The target is a transcriptional repressor from the Patescibacteria group.

Target sequence: MQVTCIIIMRVNVYKNKILKLLERNHLLSIADIHNKIAGADYSTVYRNVDQLVSDNRIRKVVFDKGKIMYELSKDTDKHDHFLCLDCGDIEEINVSFRDLSLLSNHKVSDLLVRGLCGSCNQKV

Starting minibinder sequence: GPPPADLRARARLVERDGDDRTWEIELEPREGRPITASDIVAVLRAAAEPMPLDEPADVVVPPADPTVTLPATREAGPLTLTVTITRQ

Folding the sequences together gives this model.
């Protein structure tokens, strides 16, 4: 007699949605994530983000003025990022770090470039 | 002799974990020129050399290799880098 065991796997669709958002939008706040996920209330987003941080799937980044944002713990695409300190926009930049790692006995990682974007630099 | 560097770089060690050093590096163009990706590469190569760990220090920046630029929407102005450098 064969006994078949059905294992019910629970899939948290909000965690997958949050991870997908962060693949496309490198750094987001809780409010940004909440605004981009239809049907999820704020407490649900907060709880799922907190669990993803605990699972080391994303990491919490604290900026000046208490601004808290989240990003993937590992970016599978090795683009460097520029963060505008005024408007918070994030842009991809192309810095040739592969040459650094090949030419020295050092490895460069976790580069974030901060400054003002063109629009914010033009404000009075 | 060659002209002095027109980019000021000042590095501060913010974290040390084994062979990992996490730096905060302030970059300021002295003449208001845009900072390029080649400038960033030059600064990171200079910061990979041994440096004092106790206080912020100026980084001597060699002339940049102008092979890559930041996007055109970047204006001249100071930048701050946060970066981890690991001795192999």
């Amino acid at each position: 007699m064969q006994v078949t065991c059905i294992i019910i796997m629970r899939v948290n669709v909000y965690k997958n949605k949050i991870l997908k958002l962060l693949e496309r939008n490198h750094l987001l706040s809780i409010a940004d994530i909440h605004n981009k996920i239809a049907g999820a209330d704020y407490s649900t987003v907060y709880r799922n983000v907190d669990q993803l941080v605990s699972d080391n799937r994303i990491r919490k980044v604290v900026f000046d003025k208490g601004k808290i944002m989240y990003e993937l713990s590992k970016d599978t695409d090795k683009h460097d990022h520029f963060l505008c300190l005024d408007c918070g926009d994030i842009e991809e930049i192309n810095v040739s770090f592969r040459d650094l790692s090949l030419l020295s006995n050092h490895k460069v990682s976790d580069l974030l470039v901060r400054g003002l974007c063109g629009s914010c630099n033009q404000k009075v | 002799g060659p002209p002095p560097a027109d980019l000021r770089a000042r590095a501060r060690l913010v974290e040390r974990d084994g062979d990992d050093r996490t730096w905060e590096i302030e970059l300021e163009p002295r003449e208001g020129r845009p900072i390029t990706a080649s400038d960033i590469v030059a600064v990171l190569r200079a910061a990979a050399e041994p440096m004092p760990l106790d206080e912020p220090a100026d980084v001597v920046v060699p002339p940049a290799d102008p092979t890559v630029t930041l996007p055109a929407t970047r204006e001249a102005g100071p930048l701050t880098l946060t970066v981890t450098i690991t001795r192999q």

Every structure and binding outcome here comes from a computed prediction, not a measurement.

## Mutant 1

Problem: Would the binder mutations Glu24→Leu, Thr73→Asp and Thr82→Tyr tighten or loosen the grip on the target?

Solution: Loosen it, by prediction. In strand 2, Leu24 touches target Asp64 but gives up glutamate's salt bridge to Arg114. Loop residue Asp73 loses a backbone hydrogen bond to target Gly118. In strand 4, Tyr82 reaches target Val62, Phe63 and Asp64, yet drops threonine's hydrogen bond to Arg114. The polar losses may outweigh the gains, though no single mutation can be blamed. The starting design remains the parent, the design to beat.

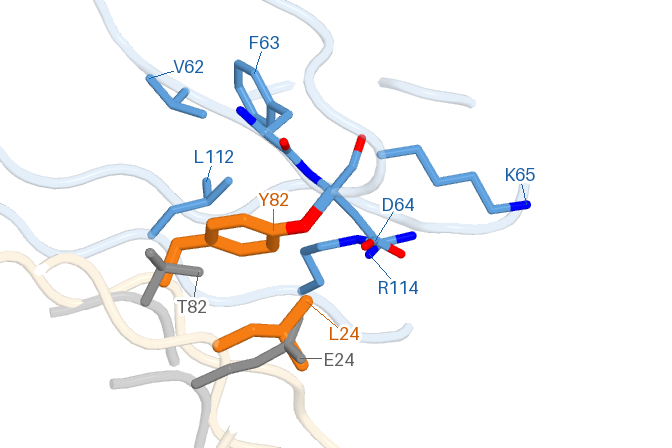
Thr82→Tyr and Glu24→Leu near target Asp64 and Arg114, with old side chains gray, new ones orange and target residues blue. Dashes in these pictures mark polar contacts in a single prediction; a bond that most other predictions lack is treated as absent in the text.

## Mutant 2

Problem: Does Leu44→Tyr, in the binder's helix 1, favour binding or disfavour it?

Solution: Strongly disfavours it, in the prediction. Leu44 rests against target Phe97 and Leu100, a hydrophobic patch that may not accommodate a larger, hydroxyl-tipped ring. The mutant cannot be placed reliably, so its contacts are unknown.

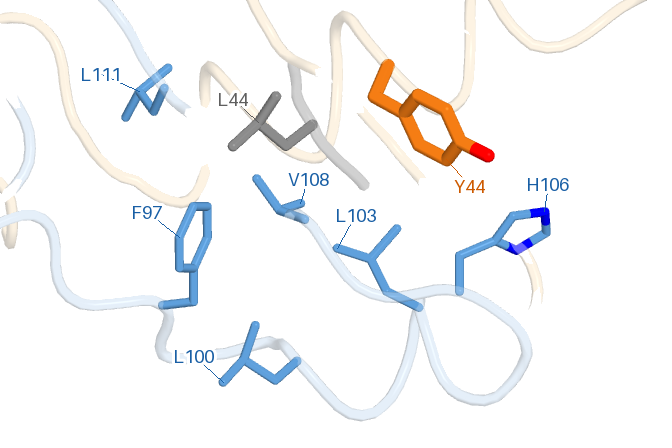
Leu44→Tyr near target Phe97, Leu100 and Leu103.

## Mutant 3

Problem: What happens to affinity when Gln88→Met is introduced at the binder's C-terminus?

Solution: Predicted affinity holds steady. Methionine keeps the backbone hydrogen bond to target Asn105 and the packing with Asn105 and His106. Added contact with target Lys107 brings no evident benefit, and Gln88 stays.

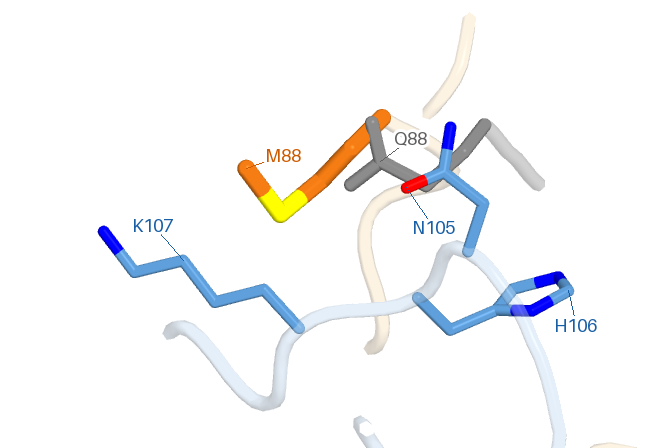
Gln88→Met beside target Asn105, His106 and Lys107.

## Mutant 4

Problem: Would Arg30→Glu, Thr84→Gln and Arg87→Asp tighten or loosen the binder's grip?

Solution: They are expected to loosen it. Loop position 30 has no lasting target contact either way. In strand 4, Gln84 keeps its backbone pairing with target Ser109 and adds Asp110, while Asp87 hydrogen-bonds to target His106 where arginine packed against it. Losing that packing may matter, but the mutations are not separated here.

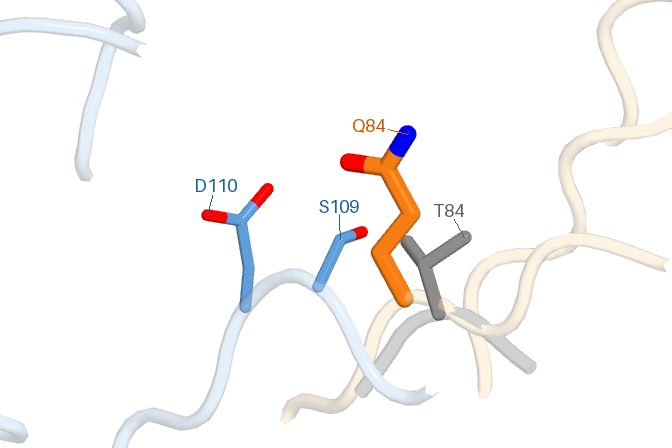
Thr84→Gln opposite target Ser109 and Asp110.

## Mutant 5

Problem: Do Pro29→Ser, Pro52→Val and Thr82→Arg favour binding or disfavour it?

Solution: They favour it, as modelled. Position 29, in strand 2, stays out of the interface. In helix 1, Val52 meets target Leu103 and His106, where proline had no lasting contact. Arg82 keeps the backbone pairing with target Leu112, hydrogen-bonds to the backbone of Val62 and forms a salt bridge with Asp110, plausibly offsetting the nearby positive charge of Arg114. Packing and charge pairing could each contribute. All three mutations pass into the new parent.

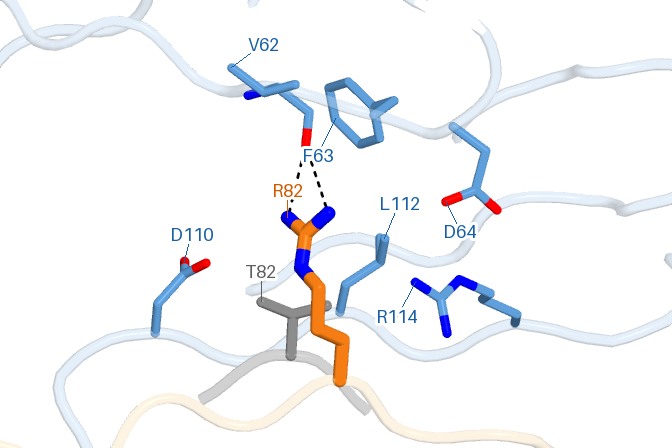
Thr82→Arg among target Val62, Asp110, Leu112 and Arg114.

## Mutant 6

Problem: What happens to affinity when Gln88→Trp is introduced into the binder?

Solution: Computed affinity hardly moves. Tryptophan retains the backbone bond to target Asn105 and extends the packing from Lys107 to Asn105 and His106. As with methionine, extra surface at this terminus seems to add little, so the parent stands.

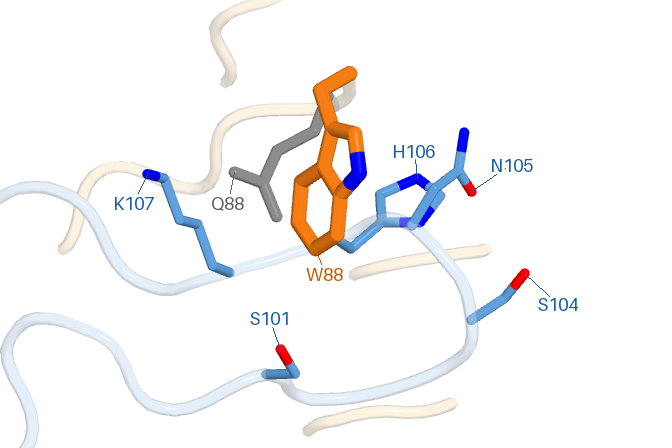
Gln88→Trp near target Asn105, His106 and Lys107.

## Mutant 7

Problem: Would Val52→Tyr, Thr73→Trp and Leu81→Val tighten or loosen the grip?

Solution: Likely neither, the prediction says. Tyr52 touches the same target residues as valine, Leu103 and His106. Trp73 reaches from its loop to target Phe82, Ile93 and Val113, whereas the shorter Val81 in strand 4 keeps Leu111 but loses Val113. Gains and losses may cancel, and none of these mutations is kept.

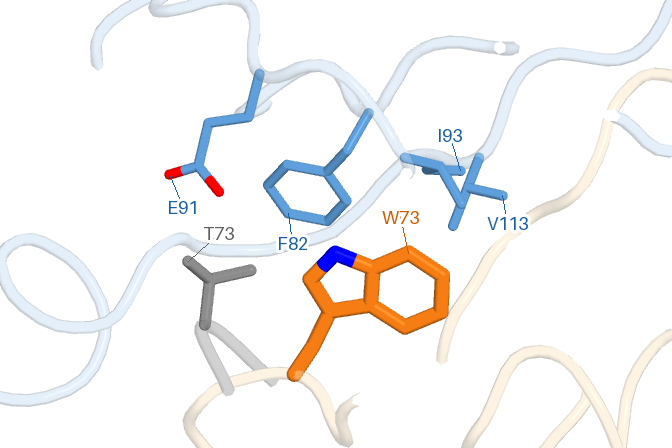
Thr73→Trp near target Phe82, Ile93 and Val113, with the parent laid onto the mutant's pose.

## Mutant 8

Problem: Does Thr84→Gln alone favour binding or disfavour it?

Solution: Neither, it seems from the model. Either residue pairs with target Ser109 and Asp110 through its backbone, which the swap leaves intact. This hints that mutant 4 suffered from its other mutations, though its parent differs. Thr84 stays.

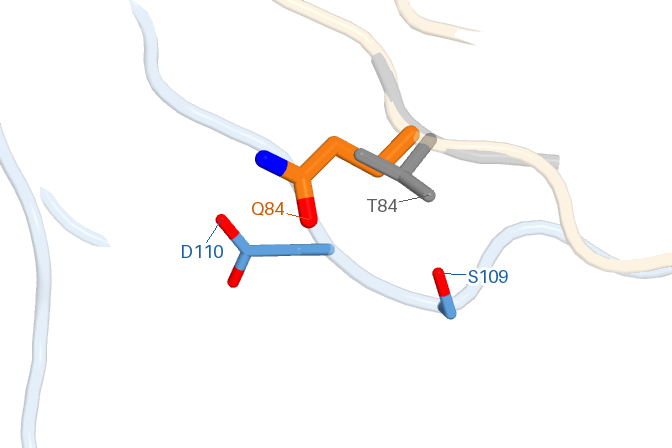
Thr84→Gln alongside target Ser109 and Asp110.

## Mutant 9

Problem: What happens to affinity when Arg87→Trp enters the binder's strand 4?

Solution: Predicted affinity falls sharply. Tryptophan still lies against target His106 and adds Asn105, so local contacts do not explain the drop. Farther along the strand, binder Arg82 loses its salt bridge to target Asp110, suggesting an indirect cost.

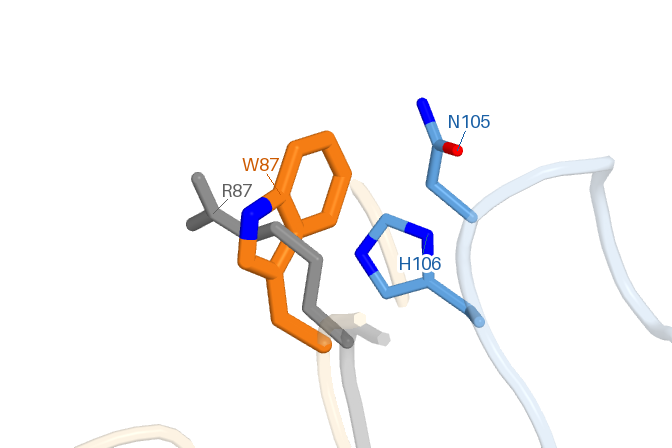
Arg87→Trp beside target Asn105 and His106.

## Mutant 10

Problem: Would Ala48→Met, in the binder's helix 1, tighten or loosen the grip?

Solution: Probably neither, as computed. Alanine only grazes target Leu103, while methionine settles against Leu102 and Leu103. The hydrophobic match may be offset elsewhere, as binder Ala37 leaves target Val95 and binder Leu81 leaves target Leu111. The parent is unchanged.

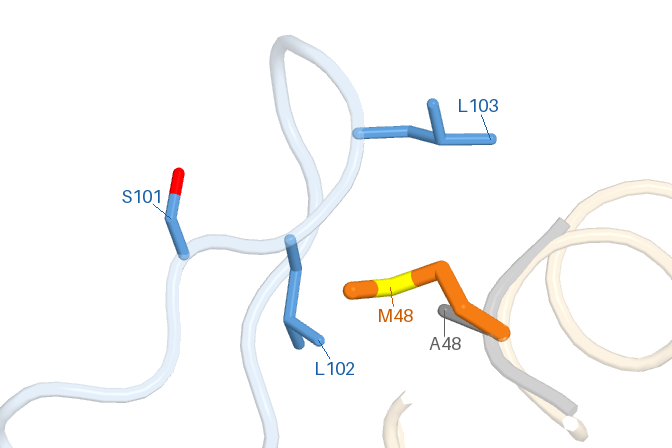
Ala48→Met near target Ser101, Leu102 and Leu103.

## Mutant 11

Problem: Does Arg82→His in the binder favour binding or disfavour it?

Solution: It is predicted to disfavour it. Histidine preserves the backbone pairing with target Leu112 and hydrogen-bonds to Arg114. Shorter and mostly neutral, it forfeits the salt bridge to target Asp110 and the bond to Val62. Arginine's reach and charge appear worth the proximity of another arginine.

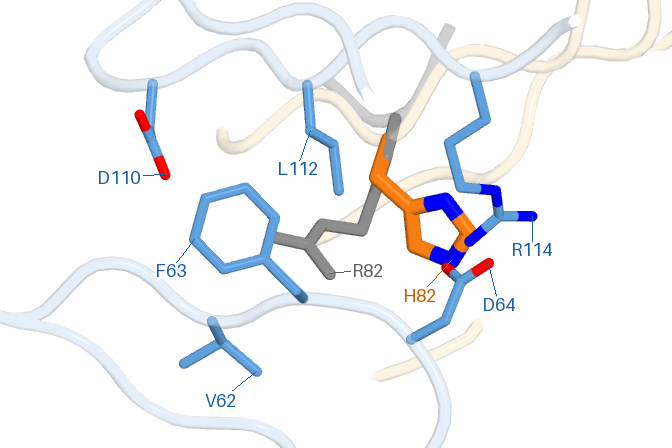
Arg82→His among target Val62, Asp110, Leu112 and Arg114.

## Mutant 12

Problem: What happens to affinity when the binder receives Glu49→Phe, Thr73→Glu and Arg74→Ile?

Solution: Modelled affinity stays about level. In helix 1, Phe49 turns a glancing contact with target Leu103 into fuller packing. In the loop, Ile74 gains target Phe82, while Glu73 loses threonine's faint touch on Leu116. The added hydrophobic contacts yield no net advantage in this combination, which is set aside.

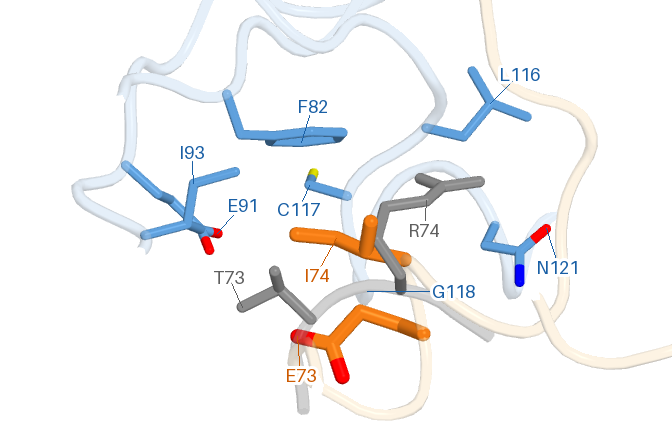
Arg74→Ile and Thr73→Glu with target Phe82, Glu91 and Leu116.

## Mutant 13

Problem: Would Thr86→Tyr, in the binder's strand 4, tighten or loosen the grip?

Solution: Neither is expected. Tyrosine keeps the backbone bond to target Lys107 and exchanges threonine's hydrogen bond to Ser109 for packing along Lys107, Val108 and Ser109. The trade looks even, and Thr86 remains.

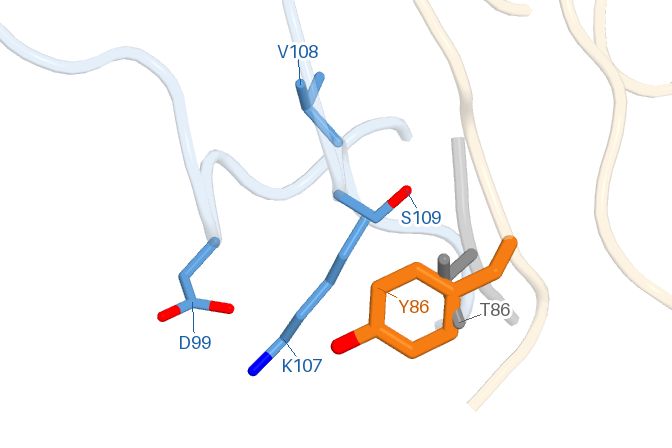
Thr86→Tyr near target Lys107, Val108 and Ser109.

## Mutant 14

Problem: Does Pro78→Arg, in the binder's strand 4, favour binding or disfavour it?

Solution: Favours it, by prediction. Proline just brushes target Arg114 and Gly115, and arginine has no persistent partner, so direct contacts do not explain the gain. Elsewhere, binder Ala37, Ile40 and Val41 gather on target Phe97, while the helix releases Val95 and Val113. Removing proline's backbone constraint may let the binder settle differently, although similar shifts in mutants 7 and 13 bring no gain. This mutant becomes the parent.

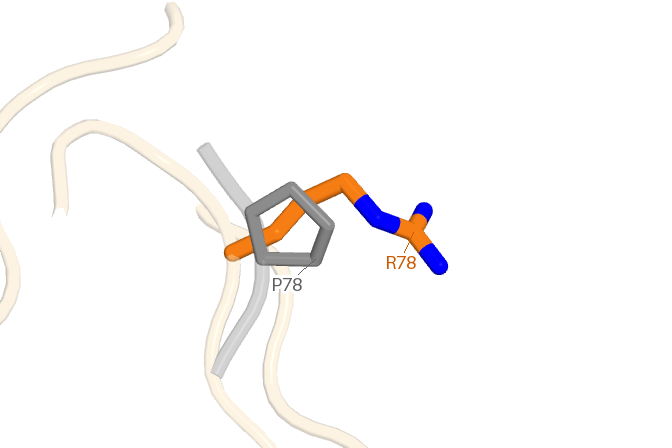
Pro78→Arg, with no target residue close enough to draw.

## Mutant 15

Problem: What happens to affinity when Arg82→Tyr is introduced into the binder?

Solution: Computed affinity drops steeply. In this parent, Arg82 forms salt bridges with target Asp64 and Asp110. Tyrosine lies against target Leu112 and Arg114 and keeps the backbone pairing, but offers the aspartates no charge. Binder Glu24 also loses its salt bridge to target Arg114. Together with histidine, this suggests that the site prefers a long, positive side chain.

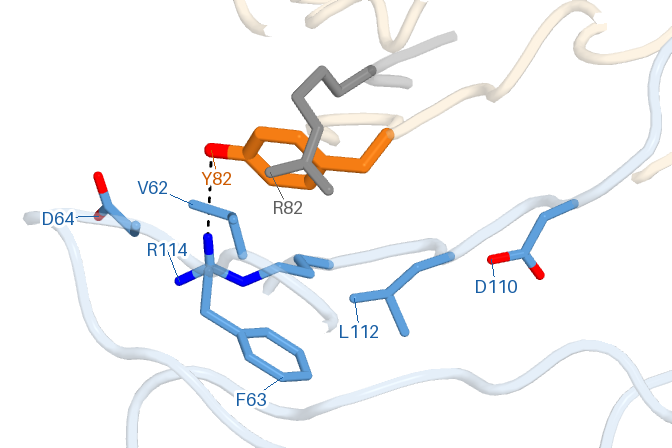
Arg82→Tyr among target Asp64, Asp110, Leu112 and Arg114.

## Mutant 16

Problem: Would Ile40→Gly, in the binder's helix 1, tighten or loosen the grip?

Solution: Loosen it greatly, the model predicts. Ile40 presses against target Phe97. Glycine removes that hydrophobic side chain and tends to destabilise helices, and either effect could be responsible. No dependable arrangement of the complex emerges to distinguish them.

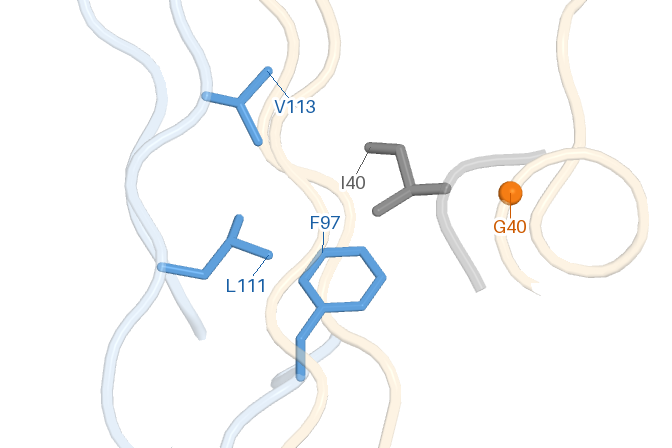
Ile40→Gly near target Phe97, Leu111 and Val113, with the mutant laid onto the parent's pose.

## Mutant 17

Problem: Does Val52→Gln, in the same helix, favour binding or disfavour it?

Solution: Disfavours it, as computed. Glutamine keeps valine's contact with target His106 and adds Leu103, while binder Ala37 and Ile40 leave target Phe97. A flexible polar amide may suit the surface around Leu103 less well than valine or the tyrosine ring tolerated in mutant 7.

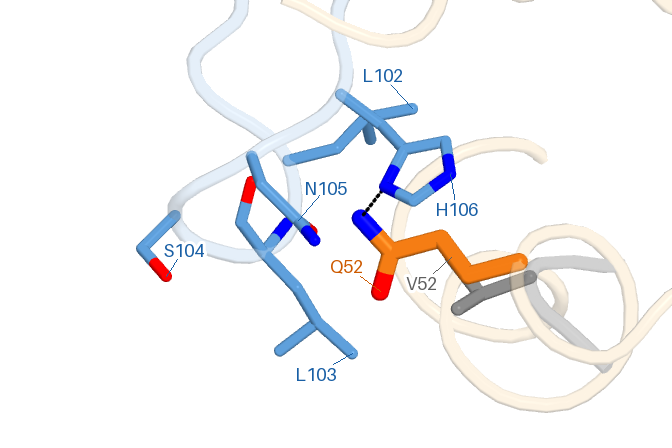
Val52→Gln beside target Leu103 and His106.

## Mutant 18

Problem: What happens to affinity when the binder takes on Arg45→Tyr, Leu79→Lys and Ile85→Ala?

Solution: Predicted affinity falls a long way. In helix 1, Tyr45 rests on target Leu102, which arginine only skimmed. In strand 4, Lys79 retains target Val113 and adds Phe82, bringing a charge to hydrophobic neighbours. The small Ala85 touches target His106 and Val108 but loses Leu102. Either strand mutation could weaken the nonpolar packing, though neither is tested alone.

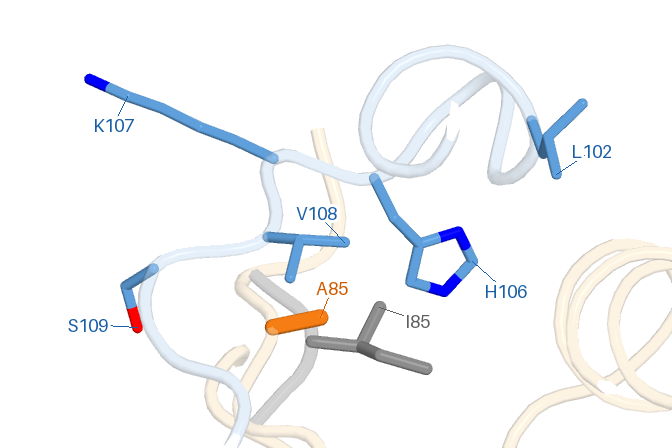
Ile85→Ala near target Leu102, His106 and Val108.

## Mutant 19

Problem: Would Glu24→Gln, Leu81→Met and Arg87→Lys tighten or loosen the binder's grip?

Solution: Loosen it markedly, in the prediction. Neutral Gln24 reduces the salt bridge with target Arg114 to a hydrogen bond. Met81 keeps target Val113 and adds Leu111, and Lys87 still touches target His106. Binder Arg82 also loses its salt bridge to target Asp110. Weaker charge pairing is a plausible cause, but each mutation's share is unknown.

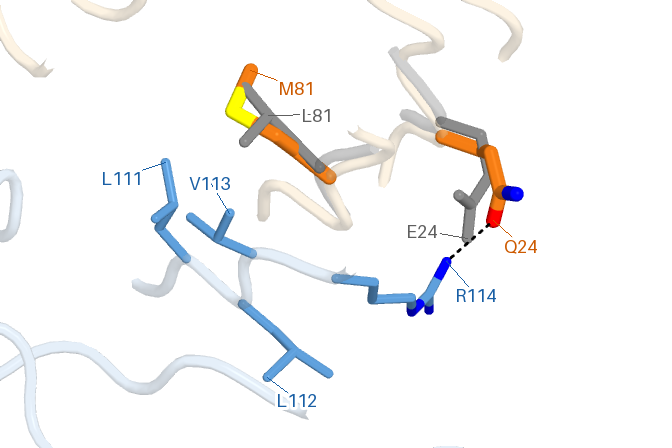
Leu81→Met and Glu24→Gln near target Leu111, Val113 and Arg114.

## What the target wants

The best design overall is mutant 14, which carries Pro29→Ser, Pro52→Val, Pro78→Arg and Thr82→Arg. It has a confidently modelled interface and is predicted to bind far better than the starting design.

Final sequence: GPPPADLRARARLVERDGDDRTWEIELESREGRPITASDIVAVLRAAAEPMVLDEPADVVVPPADPTVTLPATREAGRLTLRVTITRQ

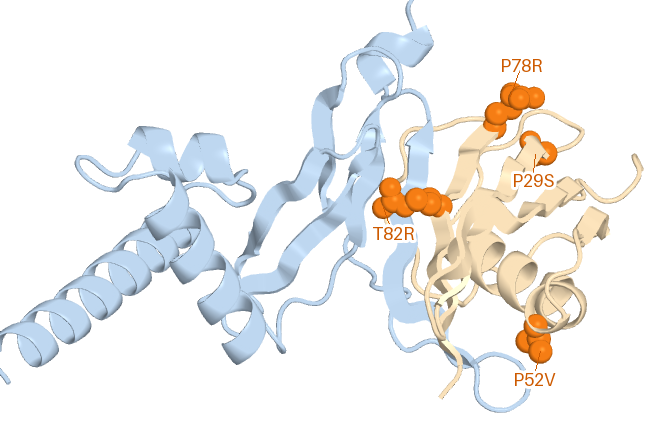
The final complex, with the target pale blue, the binder pale orange and side chains that differ from the start as orange spheres.

The predictions favour a binder strand whose backbone at positions 80, 82, 84 and 86, continuing to 88, pairs with the target from Arg114 back to Asn105. Between these positions, hydrophobic Leu79, Leu81, Val83 and Ile85 cover target Val113, Leu111, Val108 and Leu102. The binder's helix adds nonpolar packing, with Ala37, Ile40 and Val41 on target Phe97, and Val52 on target His106.

They also favour complementary charges: binder Arg82 between target Asp64 and Asp110 and, less certainly, binder Glu24 against target Arg114. In the binder, Arg87 is best retained, and arginine outperforms proline at 78 without a lasting contact of its own.

The binder changes to avoid, by these predictions, are histidine or tyrosine at 82, tryptophan at 87, glycine at 40, tyrosine at 44 and glutamine at 52. Lysine at 79 and alanine at 85 are suspect, though seen only in combination. Larger side chains at 48, 84, 86 and 88 are tolerated but bring no predicted gain.